The target was MKP1, a protein-tyrosine-phosphatase from Arabidopsis thaliana, possibly represented here by a single domain.

Target sequence: ECSKVADHIYVGGDAVAKDKSILKNNGITHILNCVGFICPEYFKSDFCYRSLWLQDSPSEDITSILYDVFDYFEDVREQSGRIFVHCCQGVSRSTSLVIAYLMWREGQSFDDAFQYVKSARGIADPNMGFACQLLQCQKRVHA

Starting antibody Fv: VH: EVQLVESGGGLVQPGRSLRLSCTASGFTFSRAWMDWVRQAPGKGLEWVAEIRSKANSYATYYAESVKGRFTISRDDSKSIVYLQMNSLRTEDTALYYCARLFYGYWYMDVWGKGTTVTVSS VL: DIQMTQSPSSVSASVGDRVTITCRASQSVSSYLNWYQQKPGKAPKLLIYYASDLQSGVPSRFSGSGSGTDFTLTISSLQPEDFASYFCQQGYSTPLTFGGGTKVEME

This is the structural model for those sequences.
Amino acid sequence: ECSKVADHIYVGGDAVAKDKSILKNNGITHILNCVGFICPEYFKSDFCYRSLWLQDSPSEDITSILYDVFDYFEDVREQSGRIFVHCCQGVSRSTSLVIAYLMWREGQSFDDAFQYVKSARGIADPNMGFACQLLQCQKRVHA
Amino acid sequence: EVQLVESGGGLVQPGRSLRLSCTASGFTFSRAWMDWVRQAPGKGLEWVAEIRSKANSYATYYAESVKGRFTISRDDSKSIVYLQMNSLRTEDTALYYCARLFYGYWYMDVWGKGTTVTVSS
Amino acid sequence: DIQMTQSPSSVSASVGDRVTITCRASQSVSSYLNWYQQKPGKAPKLLIYYASDLQSGVPSRFSGSGSGTDFTLTISSLQPEDFASYFCQQGYSTPLTFGGGTKVEME
Repeated sequence: ECSKVADHIYVGGDAVAKDKSILKNNGITHILNCVGFICPEYFKSDFCYRSLWLQDSPSEDITSILYDVFDYFEDVREQSGRIFVHCCQGVSRSTSLVIAYLMWREGQSFDDAFQYVKSARGIADPNMGFACQLLQCQKRVHA
Repeated sequence: EVQLVESGGGLVQPGRSLRLSCTASGFTFSRAWMDWVRQAPGKGLEWVAEIRSKANSYATYYAESVKGRFTISRDDSKSIVYLQMNSLRTEDTALYYCARLFYGYWYMDVWGKGTTVTVSS
Repeated sequence: DIQMTQSPSSVSASVGDRVTITCRASQSVSSYLNWYQQKPGKAPKLLIYYASDLQSGVPSRFSGSGSGTDFTLTISSLQPEDFASYFCQQGYSTPLTFGGGTKVEME
């Protein structure tokens, strides 16, 4: 399922990522593939791809890549595009990056950003390590 | 102000070469996809070539009618996109526009004024 | 390649008229249909993208509709500056293709 979780940001799993008609019908222009070693860039000629290699593990460090991800989200927003962010299920990795972005862009606490994303995509559930990392870096992304 | 300015057009004989240039200003050129579109006298618009950004490994694409003869390239440090046109034919005669492409909806929101290429003996 | 067919090829109209231009794709392009205005001696200017979304700075008298294969550009009340040629363009698949254009001219 493809969920609109913010003004220009959509989240889903691999099933949506490999369905060109769902992506096109939602006006998707950019794709952030969080699982580049598992999921290929299915439609390279139709969308702009950026691929990351994130495991859904509490020990995976997502904070080191956040500002690169924020820059990509901002680039899409400035061009009036729509970005589809996905992992395998659209539950932990992809939603964590969107939560982090809302914390940075909107100045939201982790809790507020998580509730915002979860209201749009009820299965959103960052793993405990990702949640802890975002809580710990909240002060830094708000600076 | 967002601008694209083409140059390098002219009158050339069939079989000869020309290089077109397009200088961009007013936007982050290095993240933009850039296209060439041509318009023959009294005719419609024909897409010619595209070069994508560094994030897309500078991938290039060509219309079948120019593939193998034309080469699109870019210099991000100078904010210039080029079209090298080899083995020119009379049917290549057109006004050549440089355009910024938004690849999401594949529209061209910024166009230059064009540069004229005339291929005639 | 997706062929784009525009009609009419020209229309004579007066200031204040409602003008309708149609564009048909040879296969479905979903909503990936853009409209451009081109005045004599000038570059095309984007009016509408994604079938119905108005580009920034374009007057609200311009509107677009349609999906799939059939699309319409409407100018609700023609103004003197609207006499120009109009082109549709599909953005669904490469190669990008344009309609043959519709010239809107003064009666």

The site on MKP1 took in a helix running through Lys20 to Asn25, the nearby Thr29 and His30, a loop and strand from Lys44 to Arg50, and a helix end around Gln79. All effects on binding, like the structures behind them, were computed rather than measured. HC and LC mark the antibody's heavy and light chains, each numbered sequentially.

The first variant combined HC R52T, N56Y and Y105Q. By the model's reckoning, it was as poor a binder as the starting design. Neither could be placed reliably on MKP1, so there were no contacts to compare, and the start remained the current lead.

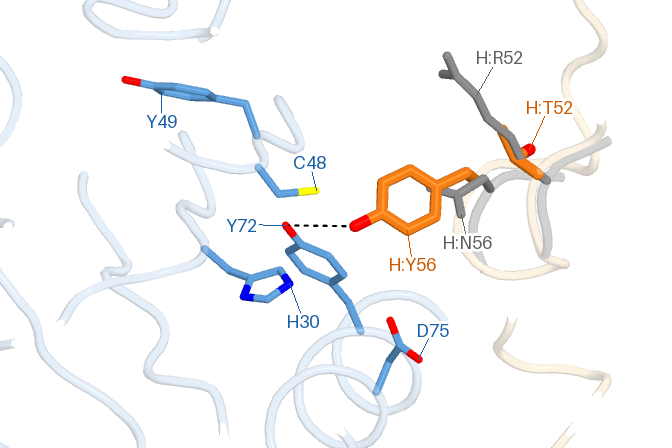
HC N56Y and R52T near target His30, Cys48 and Tyr49, with the old binder overlaid on the new pose, old side chains in gray, new ones in orange and target residues in blue. Dashes in these pictures mark polar contacts in a single prediction; the text counts only contacts that most of the models share.

Against the target, the variant with HC K54S, A55K, G104S and Y105D plus LC D53N was predicted to perform better than the current lead. Its placement was still uncertain, so contacts could not explain the gain. All five swaps were carried forward.

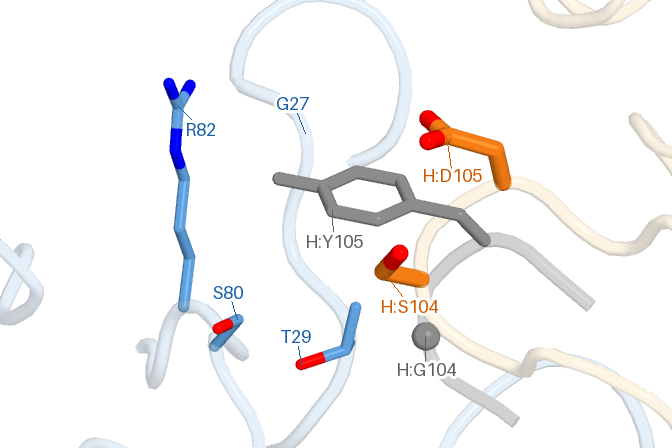
HC Y105D and G104S with target Gly27, Thr29, Ser80 and Arg82.

Evaluated HC S104G with LC L96R; the computed verdict was detrimental. These swaps returned a flexible glycine to CDR-H3 and put a positive charge in CDR-L3. With no dependable pose before or after, the cause stayed unclear, and both were dropped.

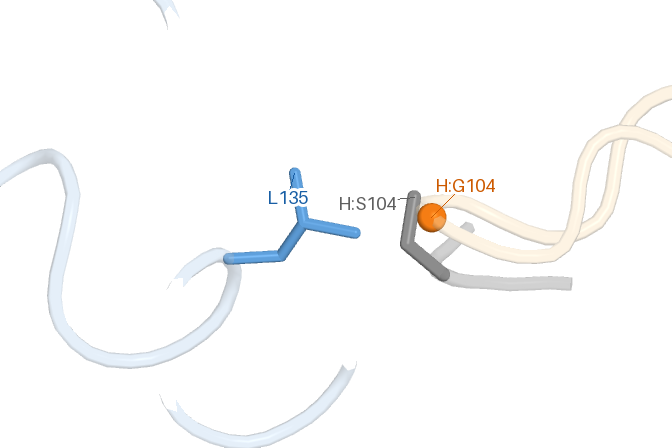
HC S104G near target Leu135, with the old binder overlaid on the new pose.

Looked next at HC A32S, S53N and N56E. Predicted call: greatly enhanced binding. The antibody now settled into a credible pose, with HC Glu56 in CDR-H2 resting against target Cys48. HC Ser32 and Asn53 made no lasting contact, though they may have shaped their loops. No swap could be credited alone, and all three entered the current lead.

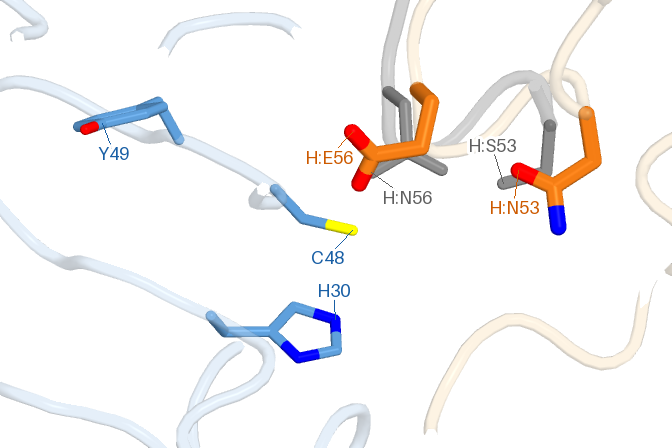
HC N56E and S53N with target His30, Cys48 and Tyr49.

When HC R31Y, S104N and D105E were introduced, the forecast for binding was impairment. HC Ser104 had only grazed target Thr29, whereas Asn104 lay against it and hydrogen-bonded to the backbone of target Gln79 and Ser80. HC Tyr103 moved its hydrogen bond from the backbone of Gln79 to the side chain, and HC positions 31 and 105 stayed out of contact. The added contacts did not explain the setback, and the current lead stood.

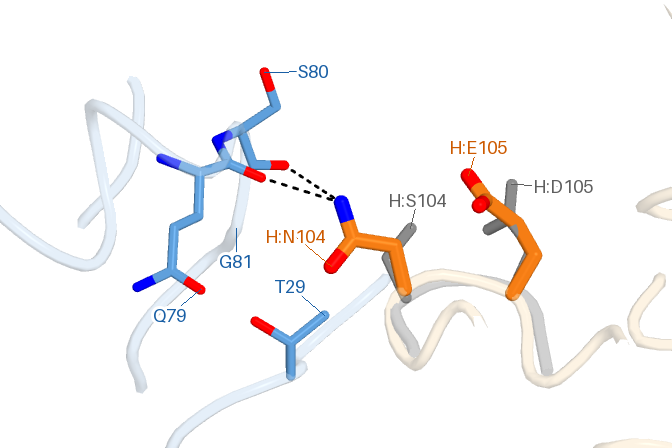
HC S104N and D105E with target Thr29, Gln79 and Ser80.

The model judged HC S104N and D105E with LC G91A a far weaker binder than the current lead. The reliable pose disappeared. LC Gly91 had brushed target Lys24, and since both HC swaps had just appeared in a well-placed variant, the added methyl group may have crowded CDR-L3. That swap was not tested alone, and none was kept.

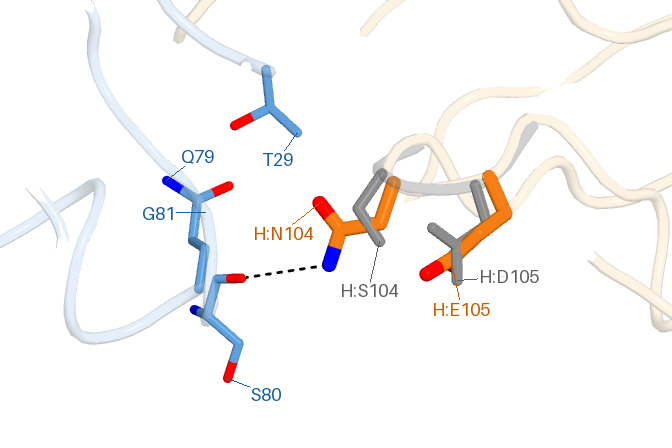
HC S104N and D105E beside target Thr29 and Gln79 to Gly81.

With HC S54K, S57Y and S104H, modelled performance was better than the current lead's. HC His104 sat against target Thr29, which serine had hardly reached, and HC Tyr57 gained a glancing contact with target Arg50. The restored HC Lys54 made none. HC Tyr103 stopped packing against target Gln79 and bonded to its side chain instead of its backbone. The larger rings plausibly bridged gaps that serines left open, and all three swaps were retained.

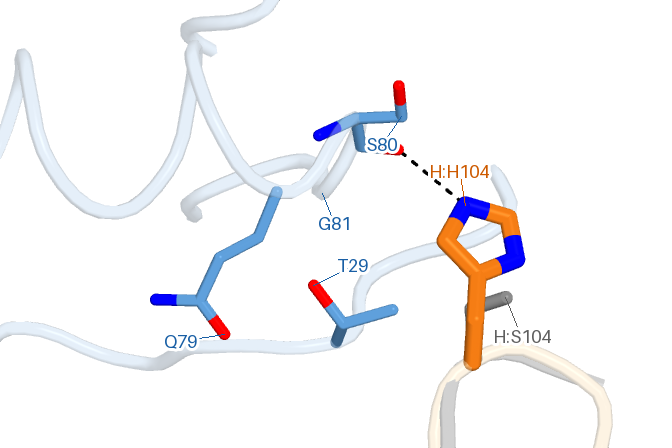
HC S104H with target Thr29, Gln79 and Ser80.

Assessed HC R31G, A59Y and D105E with LC Y50D; the predicted verdict was slightly beneficial. Only HC Tyr59 engaged MKP1, packing against and hydrogen-bonding to target Lys44, which alanine had not reached. Tyrosine suits lysine, offering a ring for its hydrocarbon stem and a hydroxyl for its amine. HC Tyr61 lost its own contact with Lys44, perhaps limiting the gain. This variant became the current lead.

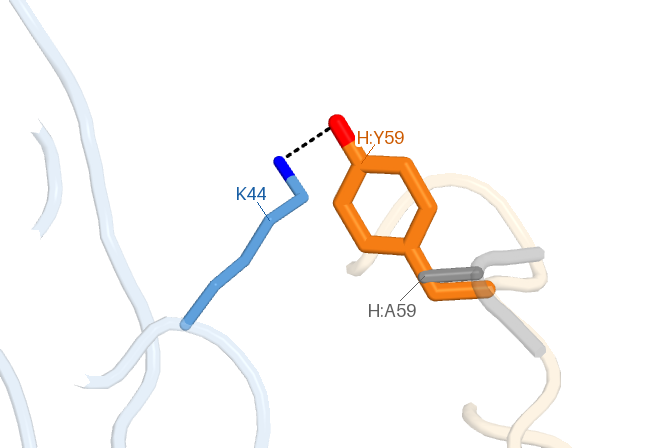
HC A59Y with target Lys44.

Turned to LC D50Y with T94W. Predicted call: sharply reduced binding. LC Thr94 had hydrogen-bonded to target Asp46 through both backbone and side chain. Tryptophan kept the backbone bond and leaned on target Ser45, but offered the carboxylate no hydroxyl. HC Arg52 also lost its bond to the backbone of target Lys44, and HC Tyr59 its packing there, suggesting that the bulky ring disturbed the fit along this loop. LC position 50 stayed out of contact. Neither swap was kept.

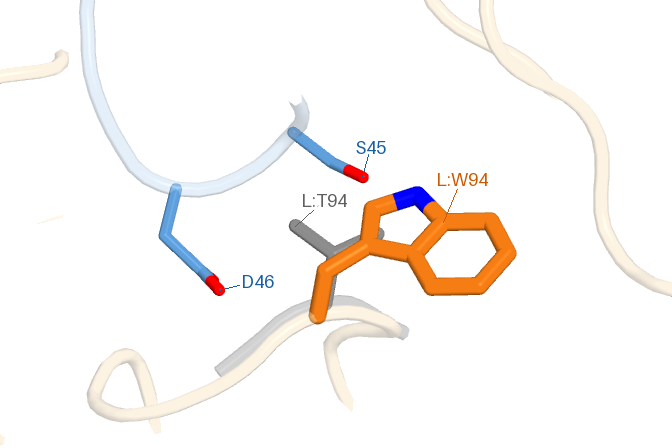
LC T94W with target Ser45 and Asp46.

Introducing HC F102H with LC D50Y brought a predicted impairment. Neither position held a stable target contact before or after. HC Tyr103, however, came away from target Thr29, and HC Tyr61 replaced Tyr59 in packing against target Lys44. HC Phe102 may have supported CDR-H3 from within, a job less suited to polar histidine. The current lead was unchanged.

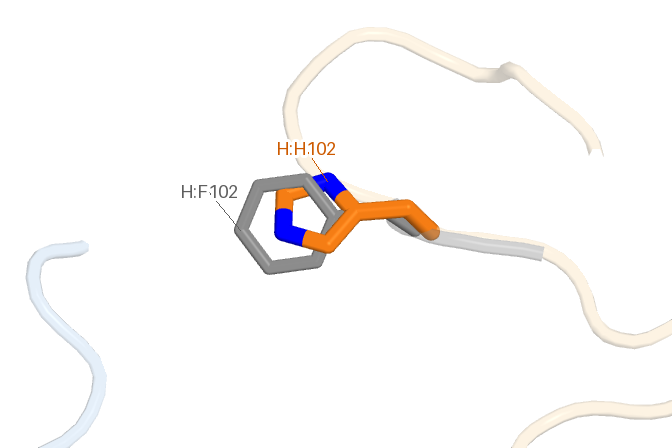
HC F102H, with no target residue near enough to draw.

By the model's estimate, the LC S28D and S30T variant bound about as well as the current lead. In CDR-L1, Thr30 packed against target Asn25 where serine had hydrogen-bonded, and Asp28 newly skimmed target Ser21. LC Tyr92 gained contact with Ser21, while LC Tyr32 lost its bond to the backbone of target Lys24. Gains and losses apparently cancelled, and the swaps were set aside.

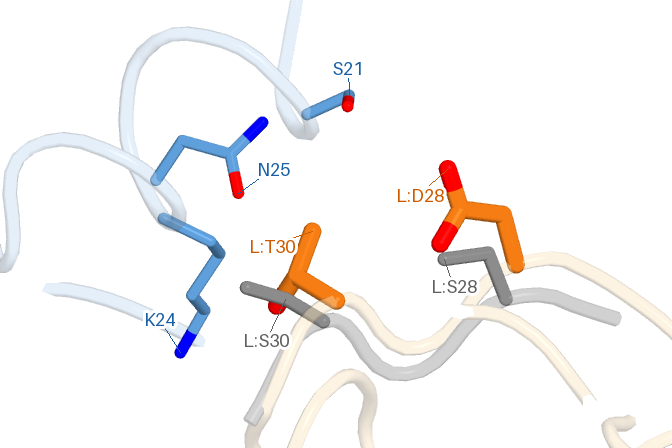
LC S30T and S28D with target Ser21, Lys24 and Asn25.

On its own, LC S30T was computed to perform on par with the current lead. The hydrogen bond to target Asn25 gave way to packing against Asn25 and Ser21, and LC Tyr92 again reached Ser21. This helix seemed to accept either kind of contact, and serine stayed.

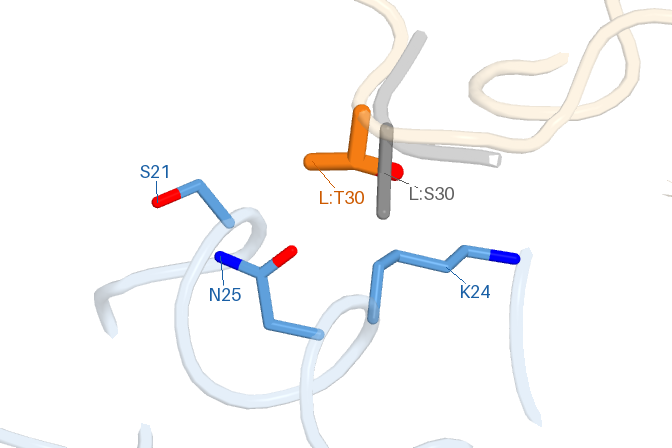
LC S30T with target Ser21, Lys24 and Asn25.

Checked LC S31Y with D50Y; the modelled verdict was inconsequential. Neither position engaged MKP1 in either form, and neither swap was adopted. Because D50Y was tolerated here, its earlier partners, LC T94W and HC F102H, looked the likelier causes of those setbacks.

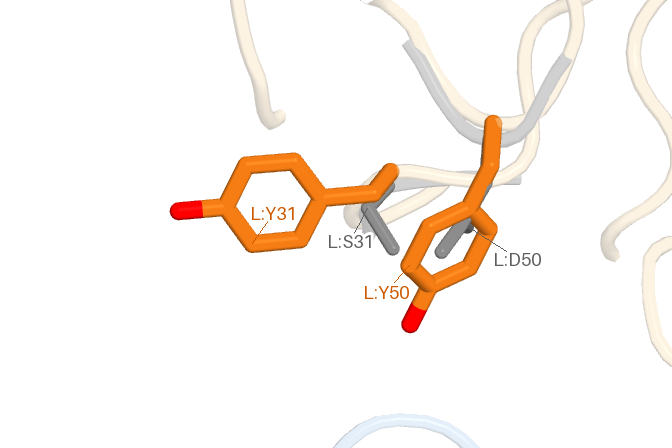
LC S31Y and D50Y, with no target residue near enough to draw.

Examined HC Y61W with M108F. Predicted call: slightly enhanced binding. At HC framework position 61, tyrosine had covered only target Ser45, while tryptophan spanned Lys44 as well. HC position 108 in CDR-H3 stayed off the target. The broader ring was a plausible explanation, although an internal effect of Phe108 could not be excluded. Both swaps joined the current lead.

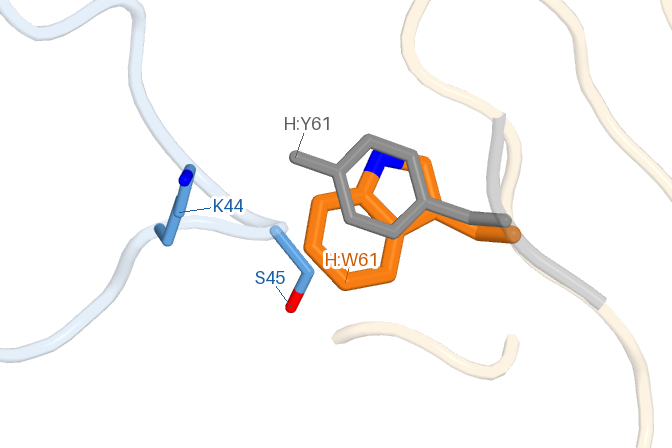
HC Y61W with target Lys44 and Ser45.

Once HC W106Q was introduced, the expected result was impaired binding. HC Trp106 had lain against target Asp46, which glutamine scarcely reached, and HC Tyr103 lost its contact with target Thr29. New contacts from HC His104 to target Gln79 and from the LC Tyr92 backbone to target Lys24 did not compensate. The rigid indole probably both covered the target loop and braced CDR-H3, and it was retained.

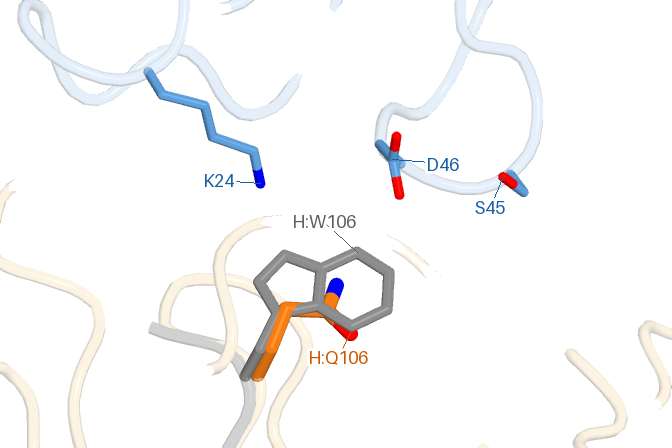
HC W106Q with target Lys24, Ser45 and Asp46.

The model reckoned the HC Y103S and W106Q variant a far weaker binder than the current lead. HC Tyr103 had nestled against target Thr29, His30 and Cys48 and hydrogen-bonded to Gln79; now no trustworthy pose remained. W106Q alone had preserved a pose, so the further damage pointed to Y103S, with serine presumably too short to link these parts of the site. Both swaps were discarded.

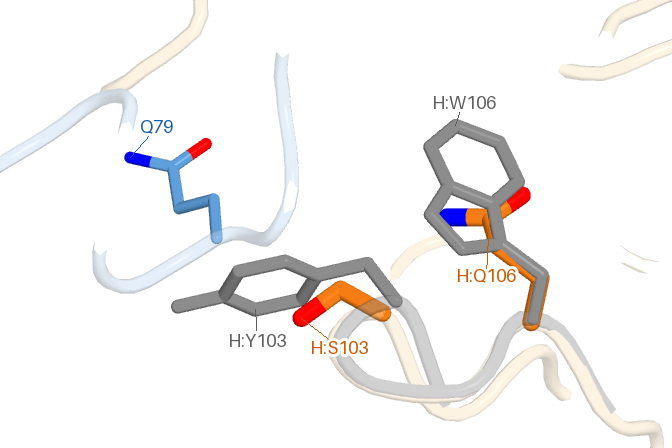
HC Y103S and W106Q near target Gln79, with the old binder overlaid on the new pose.

The best design overall was the variant that added HC Y61W and M108F, predicted to bind far better than the start through a confidently modelled interface. Relative to the start, it also carried HC R31G, A32S, S53N, A55K, N56E, S57Y, A59Y, G104H and Y105E, and LC Y50D and D53N.

Final sequences: VH: EVQLVESGGGLVQPGRSLRLSCTASGFTFSGSWMDWVRQAPGKGLEWVAEIRNKKEYYYTWYAESVKGRFTISRDDSKSIVYLQMNSLRTEDTALYYCARLFYHEWYFDVWGKGTTVTVSS VL: DIQMTQSPSSVSASVGDRVTITCRASQSVSSYLNWYQQKPGKAPKLLIYDASNLQSGVPSRFSGSGSGTDFTLTISSLQPEDFASYFCQQGYSTPLTFGGGTKVEME

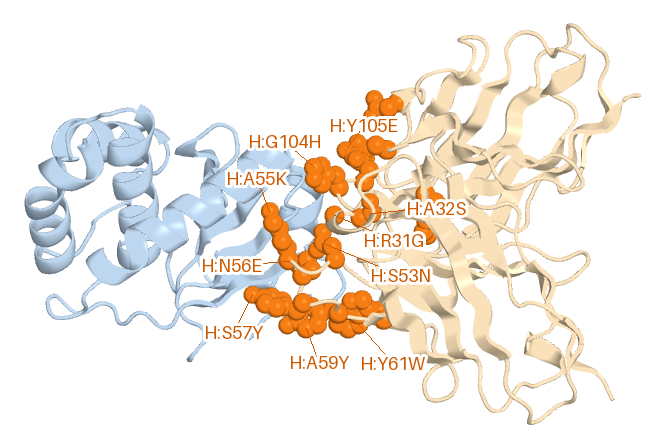
The whole final complex, with MKP1 in pale blue, the antibody in pale orange and side chains that differ from the start as orange spheres.

Against MKP1, the predictions favored an aromatic CDR-H3: HC Tyr103 across target Thr29, His30 and Cys48, HC His104 against Thr29 and Ser80, and HC Trp106 on Asp46. HC Trp33 and Glu56 added cover over target Cys48. The target loop from Lys44 to Phe47 was best served by broad rings at HC 59 and 61, HC Arg52 bonding to its backbone, and a small hydroxyl side chain at LC 94 for Asp46. Along the target helix, LC Tyr32, Tyr92 and Ser93 met Lys20 and Lys24, while LC 30 accepted serine or threonine. The predictions argued against shrinking HC 103 or 106 and, less certainly because those swaps came in combinations, against adding bulk at LC 91 or 94 or making HC 102 polar.